The target is subunit 2 of an archaeal lipoate-protein ligase A, or possibly one domain of it, and the binder is a nanobody.

Target sequence: MICRASEKVAGGKLVRLELEHDGSRIVCAKITGDFFLHPEDALAEIENSLAGTDLRSPESAFSARISRITSSSSAEMVGFSPEILARLIVRAIASCGAGERT

Starting nanobody: QVQLQESGGGLVQPGGSLRLSCAASGTISSYSPMGWYRQAPGKERELVASIYAEDITKYAESVEGRFTISRDNVKNTLYLQMNSLKPEDTAMYYCRDFRSNSWGQGTQVTVSS

Backbone model:
């Protein structure tokens, strides 16, 4: 099942999330939008780290997982944050209803 | 671009074993999430086994304890060991790289006496 959410962040920039799940776990996530993230491969690391995680994880668990990646890669982020991404993940899951139904 | 090719399917008796292979061409990381799907005639394609970062694995309830997903990063190959096969395991089996959304063409598994 594919779930989507987006959020308008500072400066009118848009951040989009597309998430596929199997009813219990994230299968893959794609993050796109008008933001700056350096180094470039940090985005793929974030996306890969989300795969296999429990859909019912609290927002803080998603945020902590993303923060660990951005800290370990010394990532420079402009226009979004681990907290914004975690909120998008929870919102995308809720929009599909899959986490509430399992 | 990742290209995937399944092999190892065939005809086997109930209770038998098969090992499926999925050879990947192109670049995939050792942590790329991947899975095996199957589709029986007249049914929807279903995820039967998946492998994620840190080799975390998940199985469909119908195959848990009988099937094992694994990968060999040197050979760039995903495997599915299928033991204690049942007639209901008869299907076309596909591998998928989740990140690239690439699919193989499939390999047929037929379990029949």
């Amino acid at each position: 099942m594919i779930c989507r959410a987006s959020e308008k962040v500072a400066g009118g920039k848009l951040v989009r999330l597309e998430l596929e799940h199997d009813g219990s776990r994230i299968v893959c996530a794609k993050i796109t939008g008008d933001f700056f993230l350096h180094p470039e491969d940090a985005l793929a690391e974030i996306e890969n780290s989300l795969a296999g995680t429990d859909l019912r994880s609290p927002e803080s668990a998603f945020s902590a997982r993303i923060s660990r990646i951005t800290s370990s890669s010394s990532a420079e982020m402009v226009g979004f944050s681990p907290e914004i991404l975690a909120r998008l993940i929870v919102r995308a899951i809720a929009s599909c209803g899959a986490g509430e139904r399992t | 671009q990742v290209q995937l090719q399944e092999s190892g399917g065939g005809l086997v008796q109930p209770g038998g074993s098969l090992r499926l292979s999925c050879a990947a061409s192109g670049t995939i990381s050792s942590y790329s999430p991947m899975g095996w799907y199957r589709q029986a005639p007249g049914k929807e394609r279903e995820l039967v086994a998946s492998i994620y970062a840190e080799d975390i694995t998940k199985y469909a309830e119908s195959v848990e304890g009988r099937f094992t997903i694994s990968r060999d990063n040197v050979k760039n190959t995903l495997y599915l060991q299928m033991n204690s096969l049942k007639p209901e395991d008869t299907a076309m089996y596909y591998c998928r790289d989740f990140r690239s959304n690439s699919w193989g063409q499939g390999t047929q598994v037929t379990v029949s006496s």

The site spans strand residues E20, V27, C28 and K30, helical residues A44, E47, N48 and S49, and loop residues D22, R25, I26, A51 and G52. Numbering runs sequentially along each chain, with no antibody scheme, and every substitution is in the nanobody. All structures and outcomes here are computed, and none has been tested experimentally.

What do A53G and K58R do in CDR2? The modelled interface deteriorates sharply, leaving no reliable pose. In the starting design, A53 grazes the target's N48, while K58 forms a salt bridge with its D22 and a hydrogen bond with its S24. Arginine keeps the charge, whereas glycine could loosen the loop.

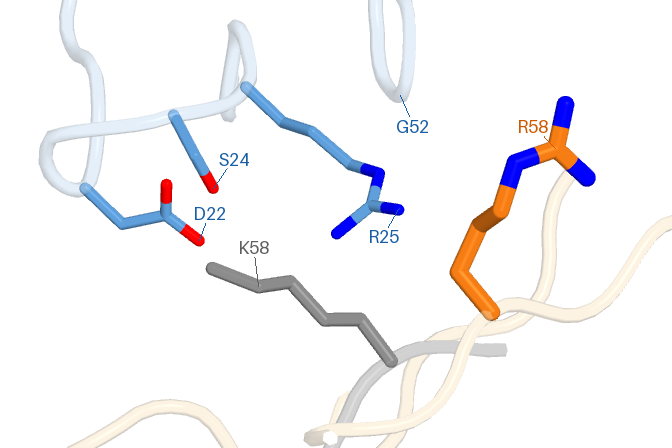
K58R near the target's D22, S24 and R25, with the old side chain gray, the new one orange and target residues blue. In every panel, a dashed line is a polar contact in that particular model; the description keeps to bonds found in a majority of the models.

How does the starting design take A53P with R99N? The pair is predicted to be very damaging. R99, in CDR3, lies against the target's A44, pairs with E47 and hydrogen-bonds to K30 through the backbone. Asparagine lacks its reach and charge, and proline restricts CDR2, so either might explain why no convincing complex emerges.

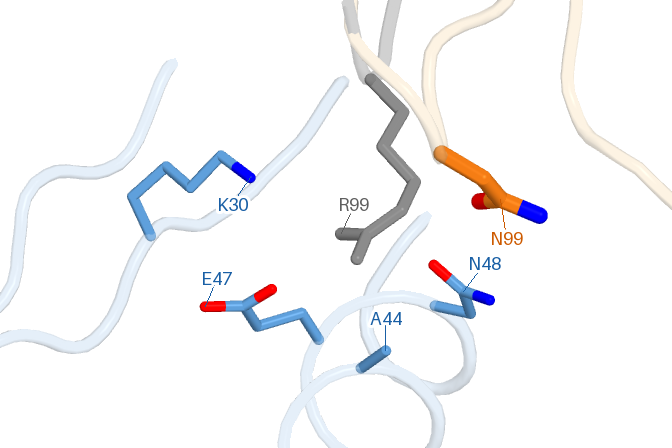
R99N beside the target's K30, A44, E47 and N48.

What if the CDR3 arginines change together, as R96G and R99F? The predicted effect is strongly negative, and the nanobody finds no clear placement. R96 normally pairs with the target's E20, and R99 with its E47. Neither glycine nor phenylalanine can supply a salt bridge.

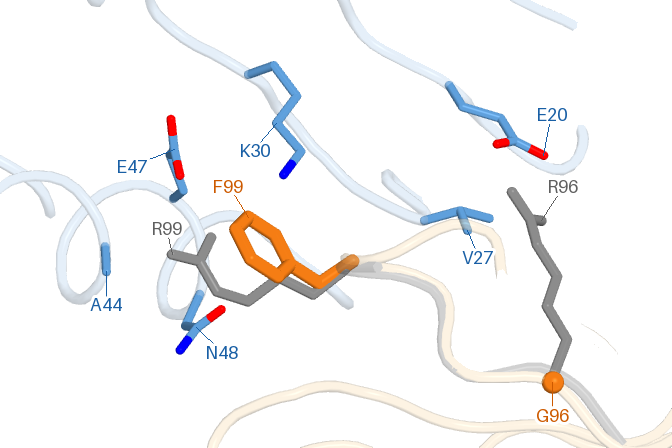
R96G and R99F, overlaid on the earlier pose, near the target's E20 and E47.

What comes of P33A with K58E? The modelled interface deteriorates and its pose becomes uncertain. P33, in CDR1, rests on the target's A51, and alanine offers less surface and rigidity. Glutamate would meanwhile bring a negative charge toward the target's acidic D22.

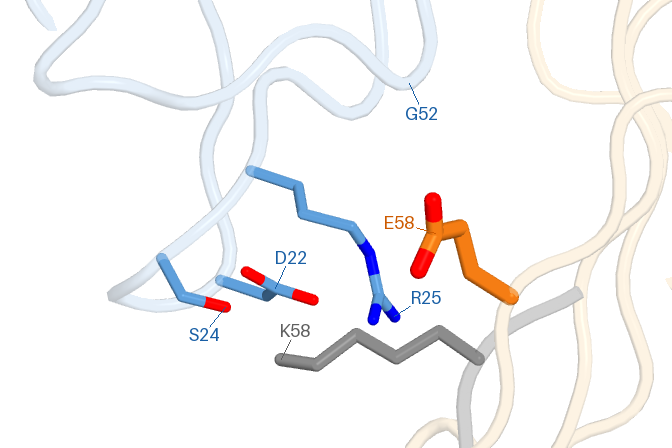
K58E near the target's D22, S24 and R25.

How do P33Q and K58H fare at those positions? They are predicted to be severely damaging, with no dependable binding mode. Glutamine puts a flexible, polar chain where proline meets the target's A51. Histidine, shorter than lysine and mostly neutral, is probably a poor partner for its D22.

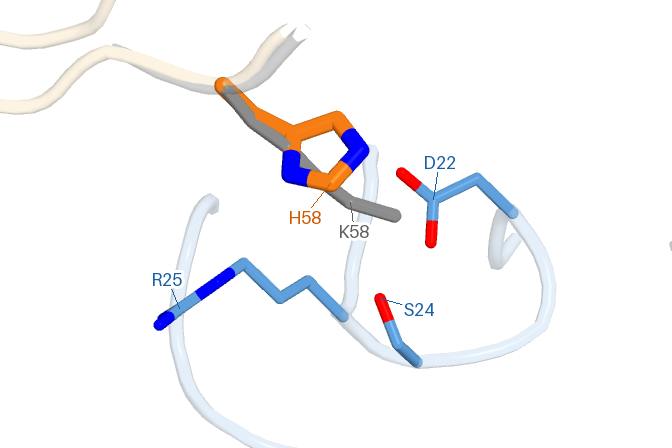
K58H, overlaid on the earlier pose, with the target's D22, S24 and R25.

And P33A together with K58Y? The predicted effect is negative, again without a settled pose. Tyrosine can hydrogen-bond but cannot replace lysine's salt bridge to the target's D22. Both P33A variants suffer less than the P33Q one, hinting that a small side chain is less disruptive beside the target's A51, though position 58 differs too.

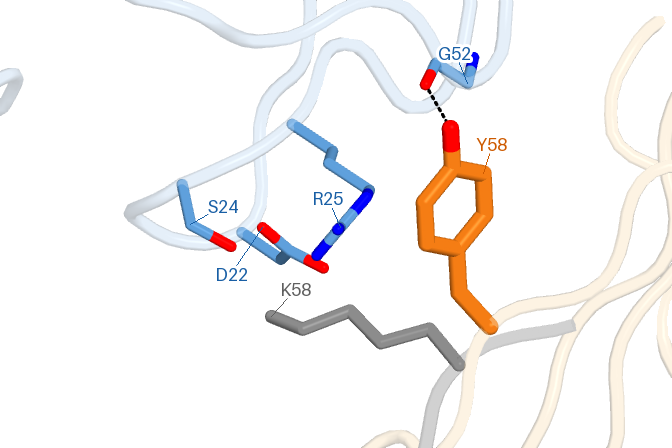
K58Y alongside the target's D22, S24 and R25.

What happens with Y52K and F98I? The modelled interface deteriorates badly, and no trustworthy arrangement remains. The nanobody's Y52 covers the target's A51 and G52, while F98 lies on V27 and C28. Lysine brings charge to an uncharged patch, and isoleucine, though hydrophobic, branches near the backbone and may fit awkwardly.

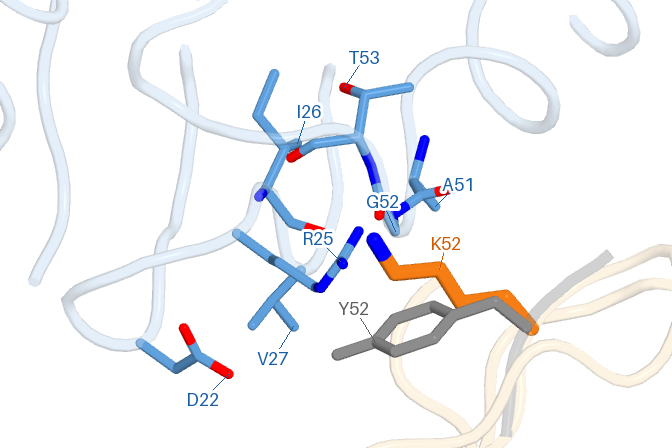
Y52K, overlaid on the earlier pose, near the target's V27, A51 and G52.

Where do S29T and Y52H lead? This combination is predicted to be highly damaging and leaves the docking unresolved. S29, in CDR1, only brushes the target's N48, and threonine adds a methyl group there. Histidine's smaller, more polar ring may cover the target's A51 and G52 less well than tyrosine.

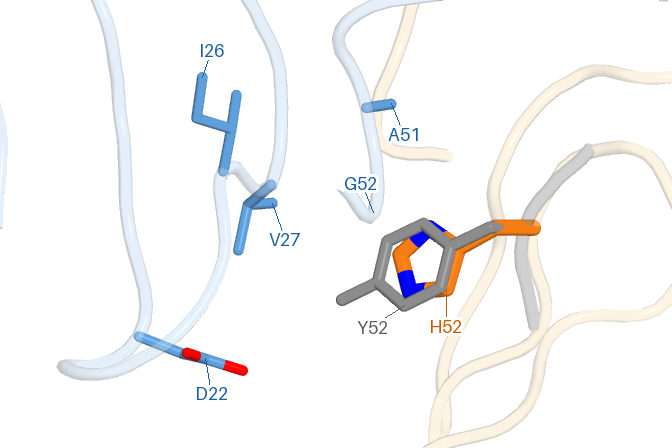
Y52H, overlaid on the earlier pose, by the target's I26, A51 and G52.

What is the effect of R96N with F98G? It is strongly negative in the prediction, which yields no credible pose. Asparagine gives up the charge that pairs with the target's E20, and glycine leaves no side chain for V27 and C28. CDR3 thus surrenders two neighboring holds on the strands.

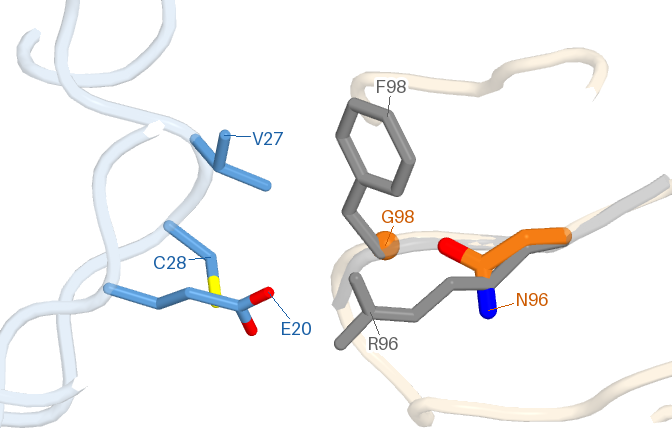
R96N and F98G, overlaid on the earlier pose, with the target's E20, V27 and C28.

How about S29T with K58L? The modelled interface deteriorates steeply and has no well-defined geometry. Leucine cannot make lysine's polar contacts with the target's D22 and S24. However, S29T has now featured in another large setback, so its extra bulk near the target's N48 is also a suspect.

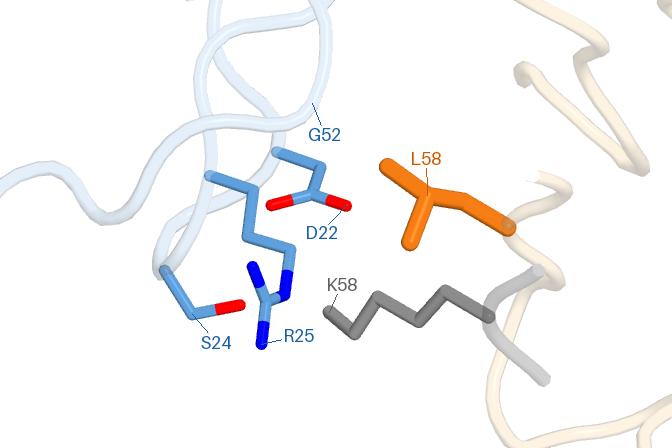
K58L close to the target's D22, S24 and R25.

What do the adjacent substitutions A53P and E54G bring? They are predicted to be very damaging, with the pose left in doubt. A53 only skims the target's N48 and E54 has no consistent partner, so contacts explain little. A rigid proline beside a flexible glycine may reshape CDR2 and displace the nanobody's Y52.

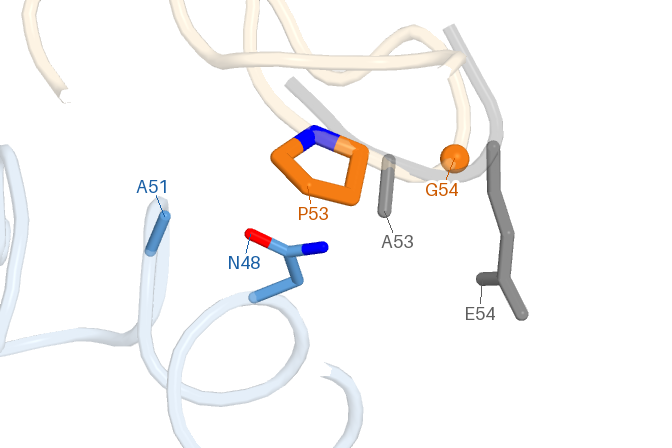
A53P and E54G near the target's N48 and A51.

What about K58R paired with N101D? The pair is predicted to be tolerated, with essentially no change, and the starting nanobody remains the best design so far. Arginine keeps the contacts with the target's D22 and S24 and also leans on R25, where like charges may offset the added packing. Position 101, in CDR3, has no lasting contact either way. This points to A53G as the likelier problem in the first trial.

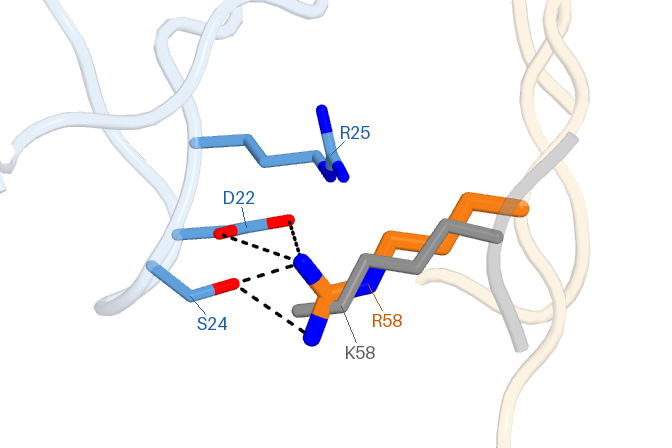
K58R with the target's D22, S24 and R25.

How does the design respond to Y31N and I56E? The modelled interface improves, and both are carried forward in the new best design so far. In CDR1, N31 lightly touches the target's N48, whereas tyrosine had no regular contact. Position 56, in CDR2, has no steady partner before or after.

Elsewhere, the nanobody's R99 gains a hydrogen bond to N48, while K58 loses its bonds to D22 and S24. The gain may come from a better fit around N48, but neither substitution can be credited alone.

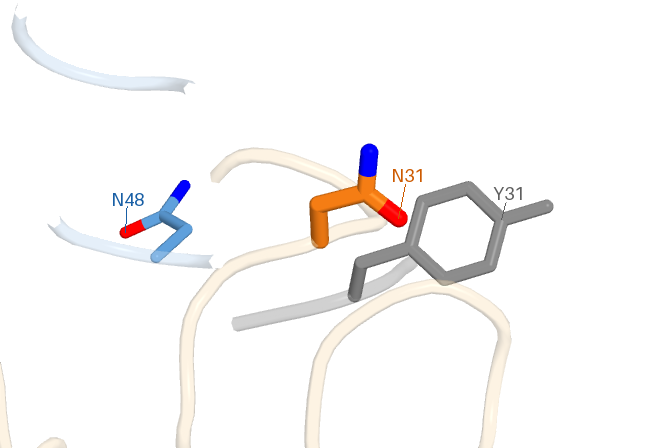
Y31N next to the target's N48.

On this new background, what do Y52N and R99H do? The predicted effect is heavily negative, and no firm pose is found. Asparagine has no ring to lay over the target's A51 and G52. Histidine is unlikely to match R99, which now touches the target's A44, pairs with E47 and hydrogen-bonds to N48.

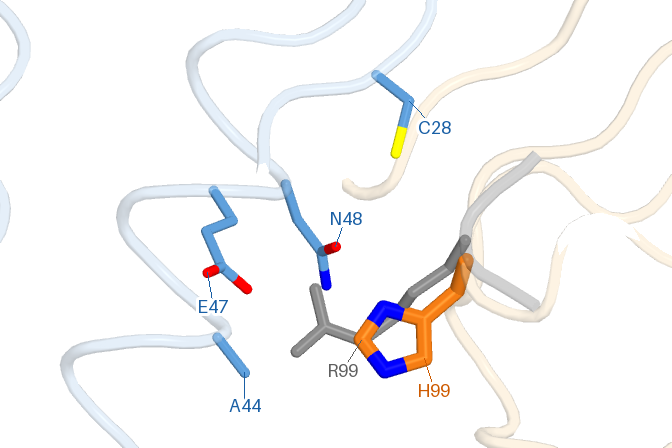
R99H, overlaid on the earlier pose, near the target's A44, E47 and N48.

What follows from R96K and R99K? They are predicted to be severely damaging, leaving the nanobody's placement unclear. Lysine preserves the positive charges facing the target's E20 and E47, so charge alone seems insufficient. At least one position probably needs arginine's longer reach or its flat tip, which can donate hydrogen bonds to several atoms at once.

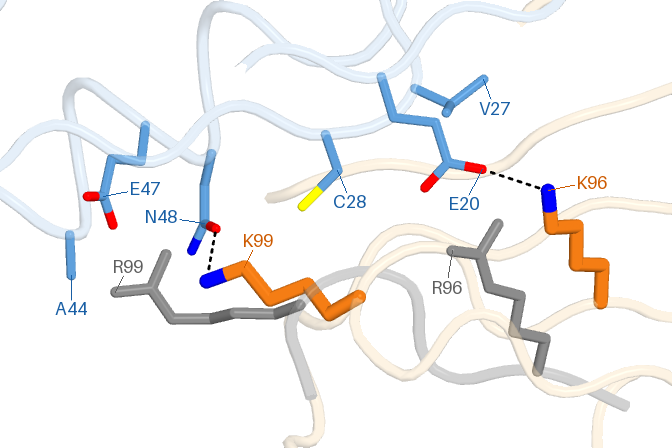
R96K and R99K with the target's E20, E47 and N48.

How do S29T and P33R play out in CDR1? The modelled interface deteriorates greatly and loses any definite pose. Threonine enlarges a residue skirting the target's N48, and arginine puts a long, charged chain where compact proline sits on A51. Crowding at either spot is plausible.

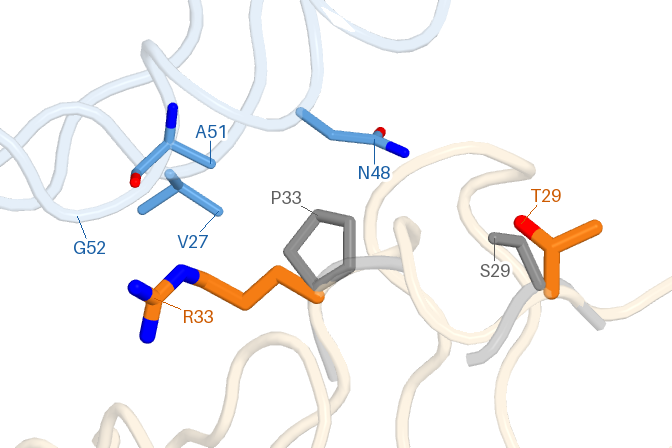
S29T and P33R, overlaid on the earlier pose, near the target's N48 and A51.

What results from P33Y with K58W? The predicted effect is strongly negative, with no persuasive complex. K58 by now rests against the target's R25 despite their like charges. Tryptophan would remove that repulsion, but it is bulky, and tyrosine may be too large for proline's place on the target's A51.

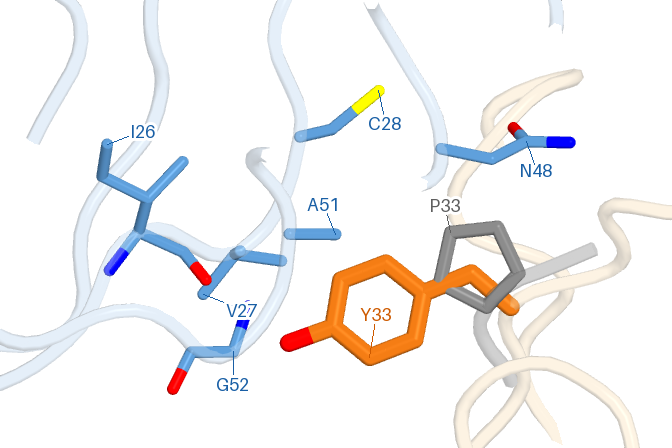
P33Y, overlaid on the earlier pose, by the target's V27, A51 and G52.

What do S32G and F98M make of the interface? The pair is predicted to be advantageous, and both join the best design so far. G32, in CDR1, grazes the target's N48 as serine did, and M98 takes over phenylalanine's contact with V27. The new feature is a hydrogen bond from the nanobody's S29 to N48. Glycine may let CDR1 settle, or flexible methionine may ease the fit, but their contributions cannot be separated.

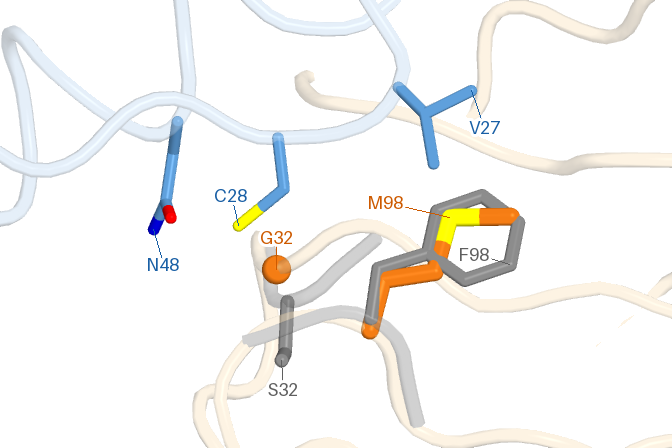
S32G and F98M near the target's V27, C28 and N48.

What if N31Y and M98F restore two original residues? The modelled interface deteriorates sharply, so neither is kept. F98 still lies on the target's V27, but Y31 loses asparagine's light touch on N48, and both S29 and R99 lose their hydrogen bonds to it. A new salt bridge between the nanobody's E56 and the target's R25 does not compensate. The result again suggests that N48 matters.

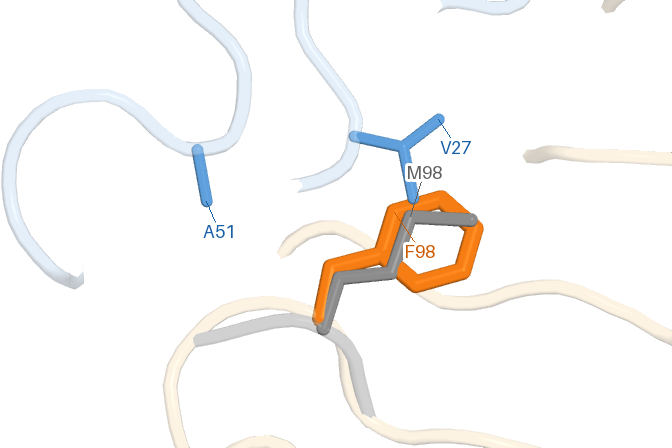
M98F, with the earlier binder overlaid on the new pose, near the target's V27 and A51.

The best design overall carries Y31N, S32G, I56E and F98M. Its predicted interface is far better than the starting one, although confidence in it is only moderate.

Final nanobody: QVQLQESGGGLVQPGGSLRLSCAASGTISSNGPMGWYRQAPGKERELVASIYAEDETKYAESVEGRFTISRDNVKNTLYLQMNSLKPEDTAMYYCRDMRSNSWGQGTQVTVSS

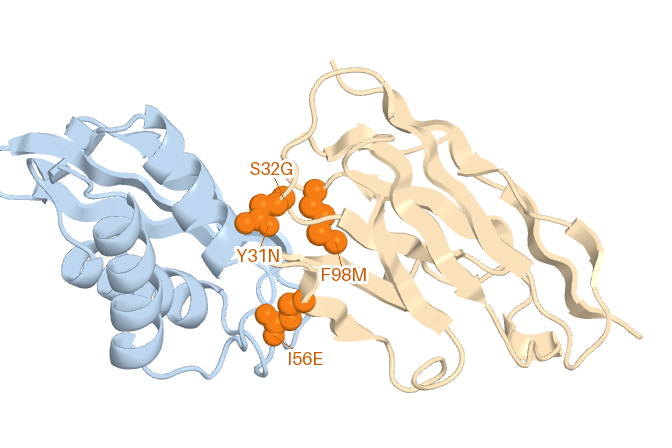
The final complex, with the target pale blue, the nanobody pale orange and side chains that differ from the start as orange spheres.

For this target, the predictions favor arginines at nanobody positions 96 and 99, facing E20 and E47, and hydrogen bonds from S29 and R99 to the target's N48. Small residues at 31 and 32, asparagine and glycine here, accompany those bonds. The target's uncharged patches suit a compact proline at 33 on A51, tyrosine at 52 over A51 and G52, and a hydrophobic side chain at 98 on V27, with methionine in the best combination. Lysine at 58 is retained beside the target's R25, but its salt bridge to D22 appears dispensable.

The predictions discourage replacing the CDR3 arginines, even with a pair of lysines, as well as bulk at 33, threonine at 29, glycine or proline at 53, and smaller or charged residues at 52. Since substitutions always came in pairs, these preferences are inferences rather than isolated effects.